# Design review: a minibinder against the endoribonuclease YoeB

The starting design is an 83-residue minibinder that lays its beta strands and their loops across a largely loop-built surface of the target, endoribonuclease YoeB from Cyanophyceae.

Starting design: MEFYVTKNGALEAYLPLKSGKKVLIVIIELLKGVYSIDVYLNEDADEPLVSDQVLVKSIKELLEIGEKVFKEAVKEQDEKEAQ

Target: MTKNKSSQDKAKSTVHRTSDFSPRFQQERDWWNKQKSNKASKVFKLVKAVEQDPFHGLGKPEPLKYVGADTWSRRIDLEHRLVYRVHSNYIEFIACRYHYNAK

Backbone model:
């Protein structure tokens, strides 16, 4: 895997990242699709925006502080975020629904 | 100040501006231990007046920071509206 600099230069010259949809993300996307709201469409648009440019664009992309990886969020609404991590060769979609049973 | 837990588990509270309008704070956990603290002018706002991220060890610490952020945002908004 550790090829020379030409492999890295080649990756830089063509913007290419595949998308990895985690099991959590898939379950939450399916949950949105069952709701009678426009939020499923917004999640879809945000995912497409991330795939085009993970650092700029729709939904006010913000890096998560205190996390050592390149992890970002985009706003779905007041309570919900699209959370994803940017890797060199792929984007890891982690979550798209806030659901926490805190007290 | 009294926060309430929403259906989805967010922490929310409301405070009135001097104008009588109510602003809200919304606190969610982005990742374990990392929280977003957002203050909105109203429930329909697309963007917060104030947004902060914090790493906390306890709910008590989270609510203390949230209350401080919220009261400061309300004061600033009241001053802005008085101009």
């Amino acid at each position: 895997m550790t090829k020379n600099k030409s492999s890295q230069d080649k990756a830089k010259s063509t913007v290419h990242r595949t998308s990895d949809f985690s099991p959590r993300f898939q379950q939450e996307r399916d949950w949105w699709n069952k709701q009678k709201s426009n939020k499923a469409s917004k999640v879809f648009k945000l995912v497409k925006a991330v795939e085009q440019d993970p650092f700029h664009g729709l939904g006010k992309p913000e890096p998560l502080k205190y996390v050592g990886a390149d992890t970002w969020s985009r706003r779905i609404d007041l309570e919900h975020r699209l959370v994803y991590r940017v890797h060199s060769n792929y984007i890891e979609f982690i979550a798209c629904r806030y659901h926490y049973n805190a007290k | 100040m009294e926060f309430y837990v929403t259906k989805n588990g967010a922490l929310e509270a409301y405070l009135p501006l001097k104008s009588g309008k109510k602003v809200l704070i919304v606190i969610i956990e982005l990742l374990k231990g990392v929280y977003s603290i957002d203050v909105y002018l109203n429930e329909d706002a697309d963007e917060p007046l104030v947004s902060d991220q914090v790493l906390v060890k306890s709910i008590k610490e989270l609510l203390e920071i949230g209350e401080k952020v919220f009261k400061e945002a309300v004061k600033e908004q009241d001053e802005k509206e008085a101009q």

At one end, binder Thr6, Asn8 and Ala10 gather around target Glu79, with binder Glu12 nearby. In the middle, binder Ile28 rests against target Glu79, Arg81 and Tyr98, while binder Asp38 pairs with target Arg75 and Arg81. At the other end, binder Leu30, Leu31, Val34, Gln53 and Leu55 meet the target loop from Pro63 to Val67.

All structures and effects on binding described here are computed predictions, not measurements. Each candidate edits the reference, the best binder so far, and is compared with it.

Candidate 1. I28E/P48F weakens predicted affinity for the target. Binder Ile28 lies against target Glu79, Arg81 and Tyr98, whereas the new glutamate hydrogen-bonds to target His99. Binder Phe48 keeps proline's contact with target Arg75 and adds Lys60. The pose shifts, and binder Thr6 lets go of target Glu79. An acid may be unwelcome beside that glutamate, though either edit could contribute.

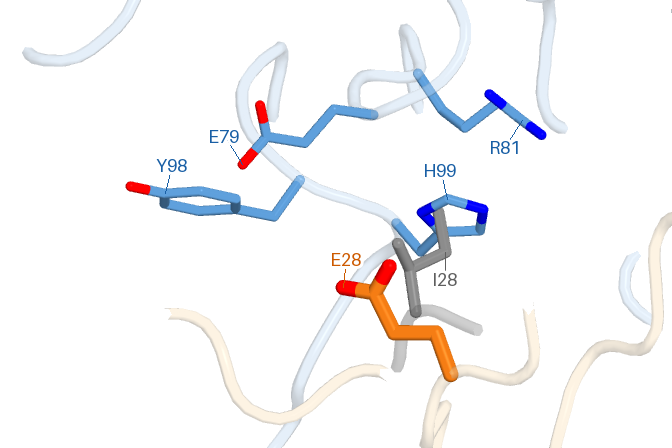
I28E near target Glu79, Arg81, Tyr98 and His99, with the old side chain gray, the new one orange and target residues blue. Here and below, any dashes link polar atoms that lie close in one sampled model; only those that persist from model to model count as bonds in the text.

Candidate 2. The computed binding call for D38Y/E47W is a large loss. Binder Asp38 forms salt bridges with target Arg75 and Arg81; tyrosine touches and hydrogen-bonds to Arg81 alone. Binder Trp47 finds target Lys60, where the glutamate has no steady partner. Giving up a negative charge between two arginines probably outweighs this added packing.

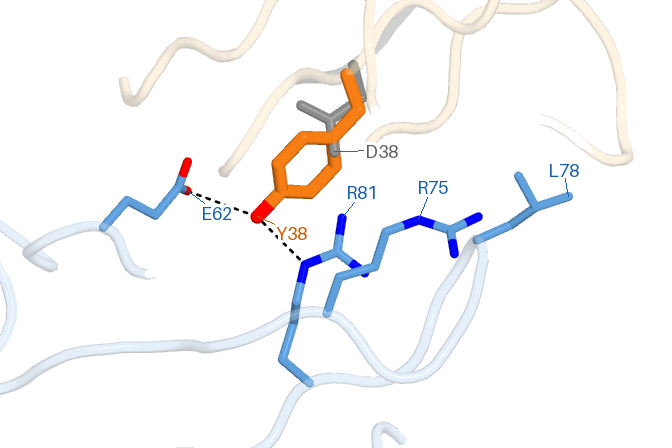
D38Y with target Glu62, Arg75, Leu78 and Arg81.

Candidate 3. Next to the reference, A10F/Y40H is predicted to bind far worse. Binder Phe10 adds target His80 to alanine's contacts, but hydrogen bonds from binder Thr6 to target Glu79 and from binder Gly9 to target Tyr98 disappear, suggesting crowding. Binder His40 still touches target Leu78 but lacks the longer tyrosine's hydrogen bond to target Arg75.

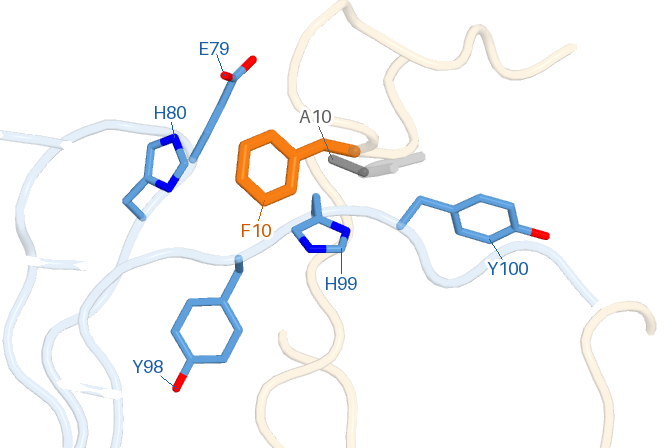
A10F with target Glu79, His80 and Tyr98 through Tyr100.

Candidate 4. I28F/E29I greatly weakens modelled binding. Binder Phe28 touches the same target residues as isoleucine. Binder Ile29 leans on target Tyr98 but gives up the backbone hydrogen bond to it and the contact with target Tyr100. Binder Asn8 also loses its bond to target His80, so the added bulk may disturb nearby polar contacts.

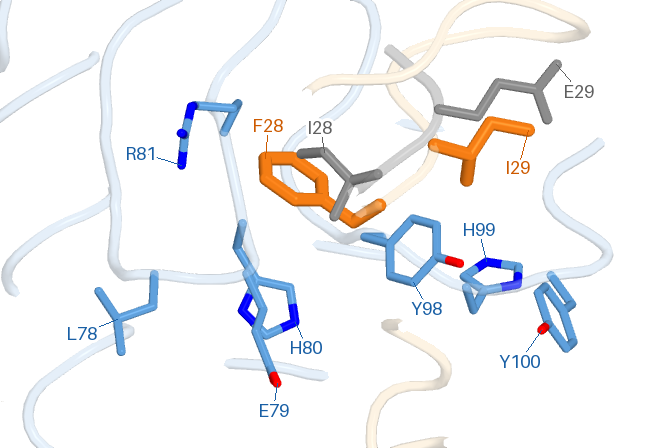
I28F/E29I with target Leu78 through Arg81 and Tyr98 through Tyr100.

Candidate 5. Predicted affinity for L31F/V54A goes up. Binder Leu31 covers target Leu64 and Val67; phenylalanine keeps both and extends to target Thr71 and Val83. Binder position 54 only grazes target Tyr66 with either side chain. Fuller coverage of a mostly hydrophobic patch is the likely reason, although the edits are not tested separately. Both carry forward into the new reference.

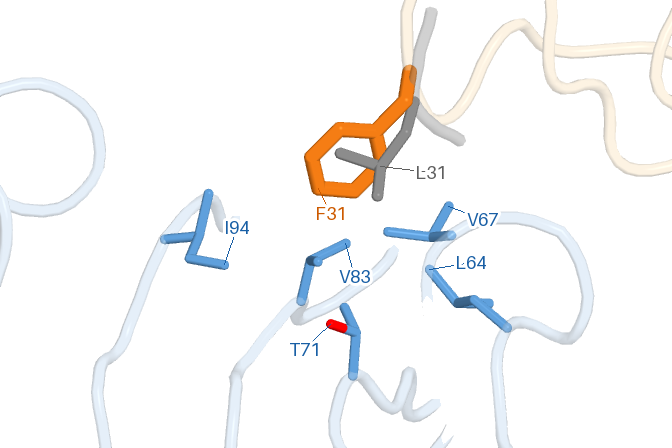
L31F with target Leu64, Val67, Thr71, Val83 and Ile94.

Candidate 6. With A10L/E43Q, expected affinity falls steeply. Binder Leu10 reaches target Tyr98 as well as Glu79, but binder Thr6 loses its hold on that glutamate, as in candidate 3. Binder position 43 stays at the fringe, by target Leu78. A larger residue at binder position 10 seems to gain contact at its neighbour's expense.

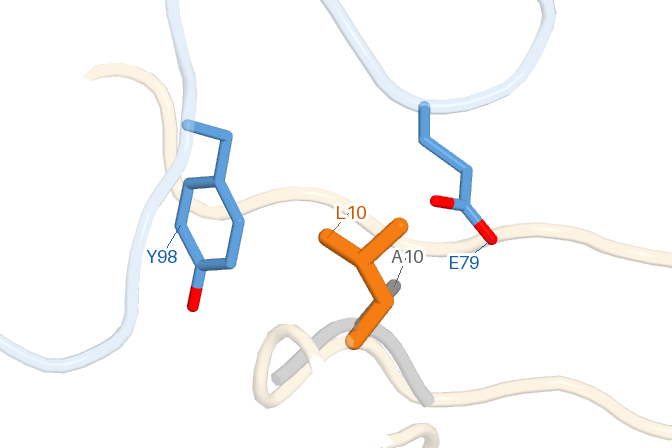
A10L with target Glu79 and Tyr98.

Candidate 7. T6K/E29Y sharply weakens predicted affinity. In the reference, binder Thr6 hydrogen-bonds to target Glu79, and binder Glu29 only brushes target Tyr98. The candidate cannot be placed reliably on the target, so its contacts offer no explanation. Lysine complements glutamate in charge, but may be too long to replace threonine here.

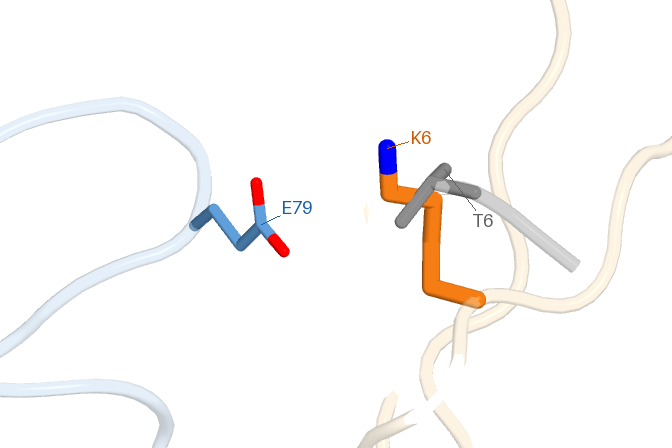
T6K with target Glu79.

Candidate 8. The computed call for V34P/L55H is a large loss. Binder Val34 and Leu55 both sit against target Tyr66 in the reference, with the valine also meeting target Val67. No dependable complex emerges after the edits. Proline removes a backbone hydrogen-bond donor and may distort the strand, while histidine makes a greasy contact more polar.

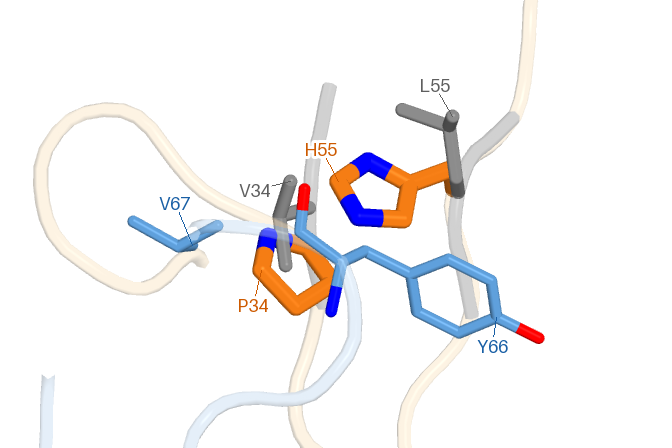
V34P/L55H overlaid on the reference pose, with target Tyr66 and Val67.

Candidate 9. Against the reference, E29Y/E47N is expected to bind far worse. Binder Glu47 forms a salt bridge with target Lys60 in this reference, which neutral asparagine cannot replace. The candidate's placement is uncertain, as in candidate 7, which shares E29Y. That casts suspicion on the tyrosine without isolating it.

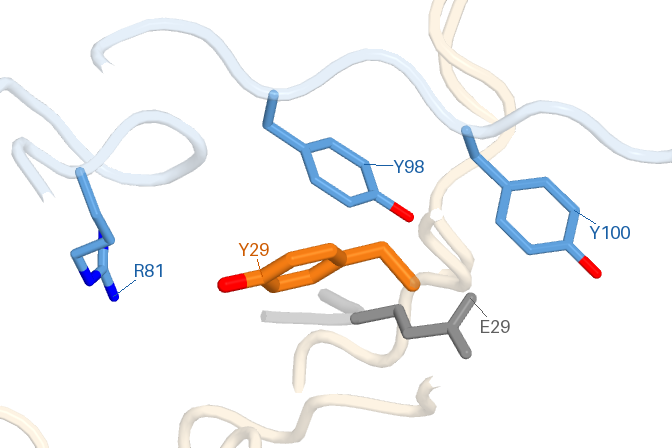
E29Y overlaid on the reference pose, with target Arg81, Tyr98 and Tyr100.

Candidate 10. N8K/I28K severely weakens modelled binding. Binder Asn8 hydrogen-bonds to target Glu79 and His80 and pairs backbones with target Tyr100, while binder Ile28 supplies central packing. The new contacts cannot be read from so uncertain a model. Long, charged lysines plausibly fit poorly where compact side chains sit.

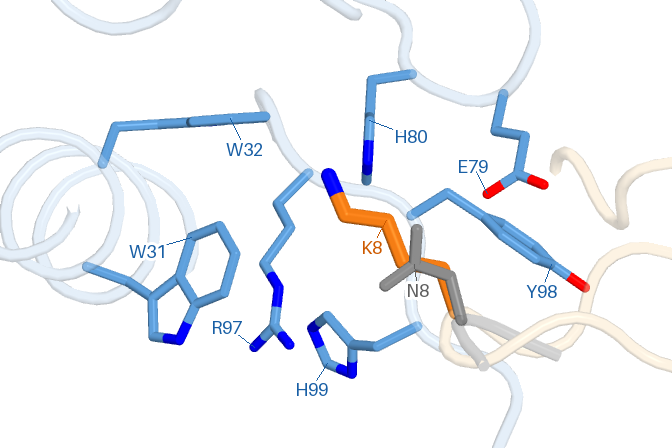
N8K overlaid on the reference pose, with target residues including Glu79, His80 and Tyr98.

Candidate 11. Predicted affinity for E12R/S51A goes up. Binder Glu12 puts a negative charge near target Glu79, and arginine turns that pairing into a salt bridge. Binder Ala51 gives up serine's hydrogen bond to target Arg75 and makes only glancing contact. The charge reversal is the more obvious explanation, but its share is not isolated. Both edits join the reference.

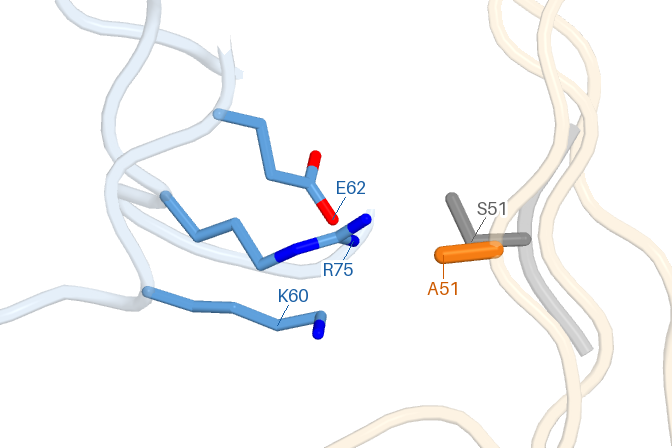
S51A with target Lys60, Glu62 and Arg75.

Candidate 12. With E29S/Y40R, computed affinity falls a long way. In the reference, binder Tyr40 hydrogen-bonds to target Arg75 and rests on target Leu78, while binder Glu29 bonds to target Tyr98 through its backbone. The candidate has no trustworthy docked arrangement. Repulsion between the new arginine and target Arg75 and Arg81 is one possible cause.

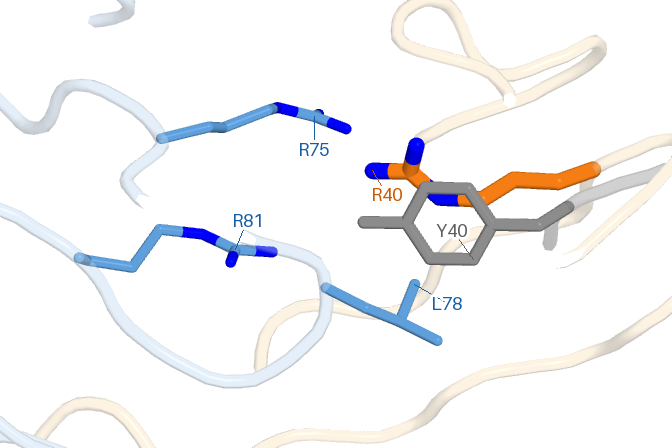
Y40R with target Arg75, Leu78 and Arg81.

Candidate 13. E43D/D52L greatly weakens predicted affinity. Binder Glu43 and Asp52 only skim target Leu78 and Lys65, respectively, and the candidate's position on the target is unresolved. These contacts do not explain a loss of this size.

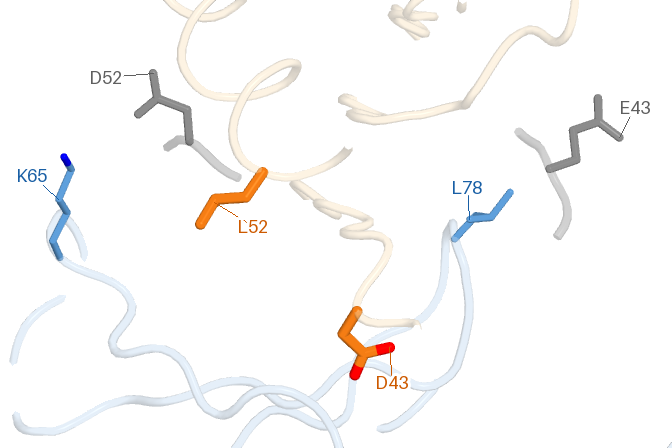
E43D/D52L overlaid on the reference pose, with target Lys65 and Leu78.

Candidate 14. The modelled call for V26E/L55V is a large loss. Binder Val26 makes a nonpolar contact with target Leu78; glutamate keeps the contact but brings its charge close to target Glu79. Binder Val55, like leucine, touches target Tyr66. Like-charge repulsion is the likelier cause, though the shorter valine may also cost something.

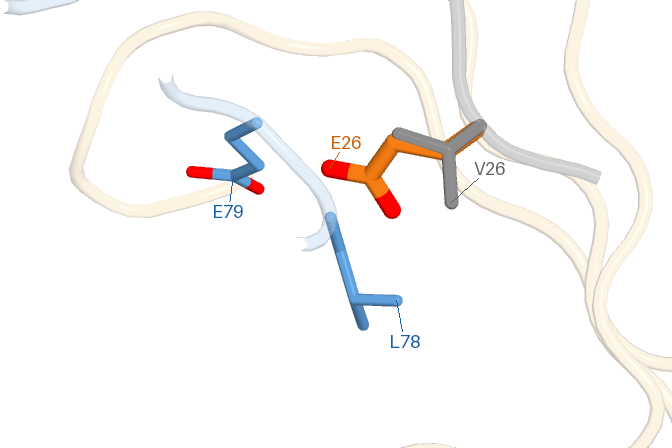
V26E with target Leu78 and Glu79.

Candidate 15. Next to the reference, I28R/E43R is predicted to bind worse. Binder Arg28 keeps isoleucine's contacts with target Glu79 and Tyr98 and bonds to the Glu79 backbone, but forms no salt bridge and loses target Arg81. Binder position 43 remains peripheral. With both charges represented on the target here, a neutral side chain may suit binder position 28 best.

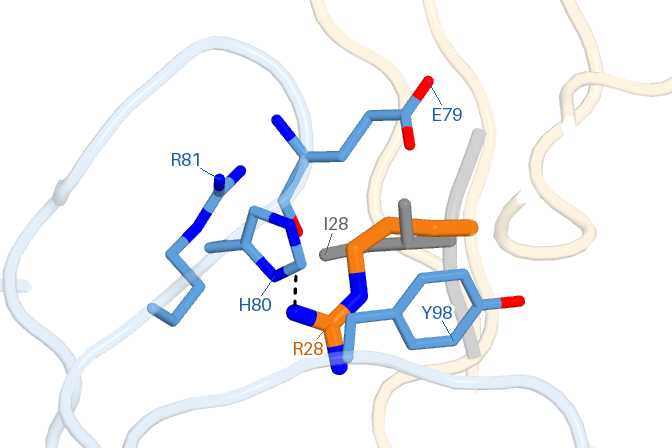
I28R with target Glu79, His80, Arg81 and Tyr98.

Candidate 16. A10L/S36V strongly weakens computed binding. Binder Leu10 again adds contact with target Tyr98, while binder Thr6 parts from target Glu79 and binder Asn8 loses its bond to target His80. Binder position 36 hardly meets the target as serine or valine. The recurring pattern points to crowding at binder position 10.

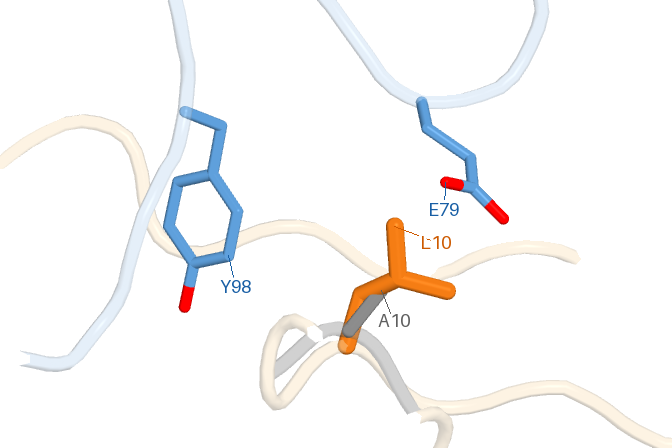
A10L with target Glu79 and Tyr98.

Candidate 17. Predicted affinity for E29K/E43Y stays about the same. Binder Lys29 retains the hydrogen bond to target Tyr98, which comes from the backbone and so may tolerate the charge reversal. Binder Tyr43, like glutamate, only grazes target Leu78. Some contacts are gained elsewhere and others lost. Neither edit is carried forward.

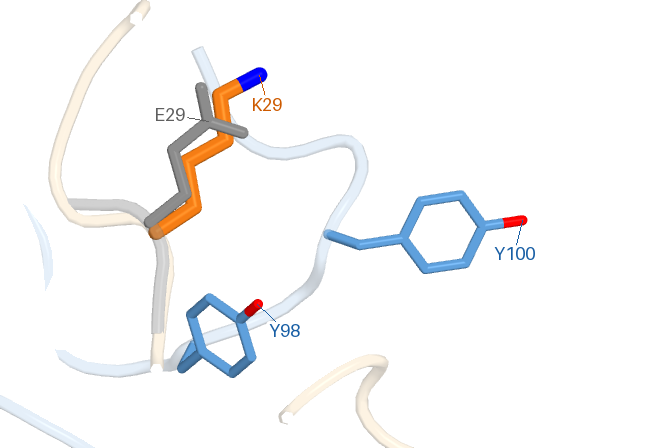
E29K with target Tyr98 and Tyr100.

Candidate 18. With F31M/A51S, expected affinity falls. Binder Phe31 spans target Leu64, Val67, Thr71 and Val83, of which methionine keeps only Val67. Binder Ser51 regains its hydrogen bond to target Arg75, yet the candidate still loses ground. This supports the value of the ring, although a preference for alanine at binder position 51 cannot be excluded.

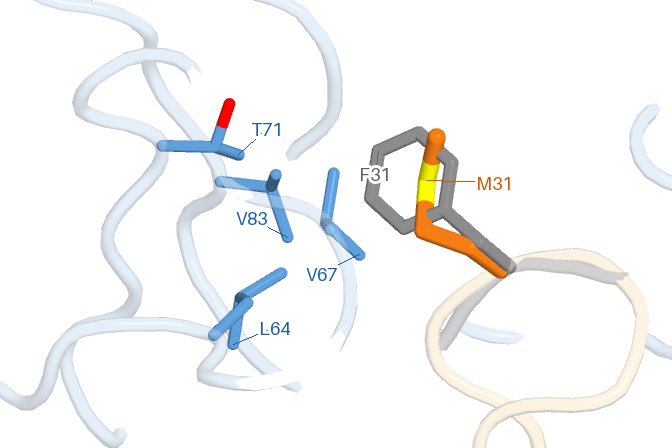
F31M with target Leu64, Val67, Thr71 and Val83.

The best design overall is candidate 11, which carries E12R/L31F/S51A/V54A relative to the start. It is predicted to bind far better than the starting design, and its interface is modelled with confidence.

Final design: MEFYVTKNGALRAYLPLKSGKKVLIVIIELFKGVYSIDVYLNEDADEPLVADQALVKSIKELLEIGEKVFKEAVKEQDEKEAQ

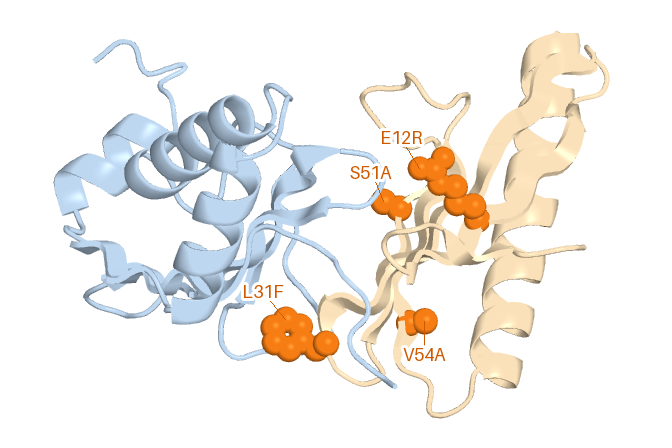
The final complex, with the target pale blue, the binder pale orange and side chains that differ from the start as orange spheres.

The predictions favor a binder that matches three neighbouring target regions, though paired edits make each single-position preference an inference. On the patch formed by target Leu64, Val67, Thr71 and Val83, they favor an aromatic ring at binder position 31. Nonpolar binder Leu30, Val34 and Leu55 cover the adjoining target loop, and binder Gln53 hydrogen-bonds to its backbone.

At target Arg75 and Arg81, they favor an acid at binder position 38, with binder Tyr40 providing both a hydrogen bond and packing against target Leu78. Around target Glu79 and Tyr98, the favored binder residues are compact, polar Thr6 and Asn8, a small Ala10, a positive Arg12, and aliphatic Val26 and Ile28. The backbones of binder Gly9 and Glu29 bond to target Tyr98.

The predictions argue against bulk at binder position 10, charge or a ring at 28, an acid at 12 or 26, proline in the strand at 34, and replacing binder Asp38 or Tyr40. New contacts seem to pay when the hydrogen bonds around target Glu79 and the salt bridges from binder Asp38 stay intact.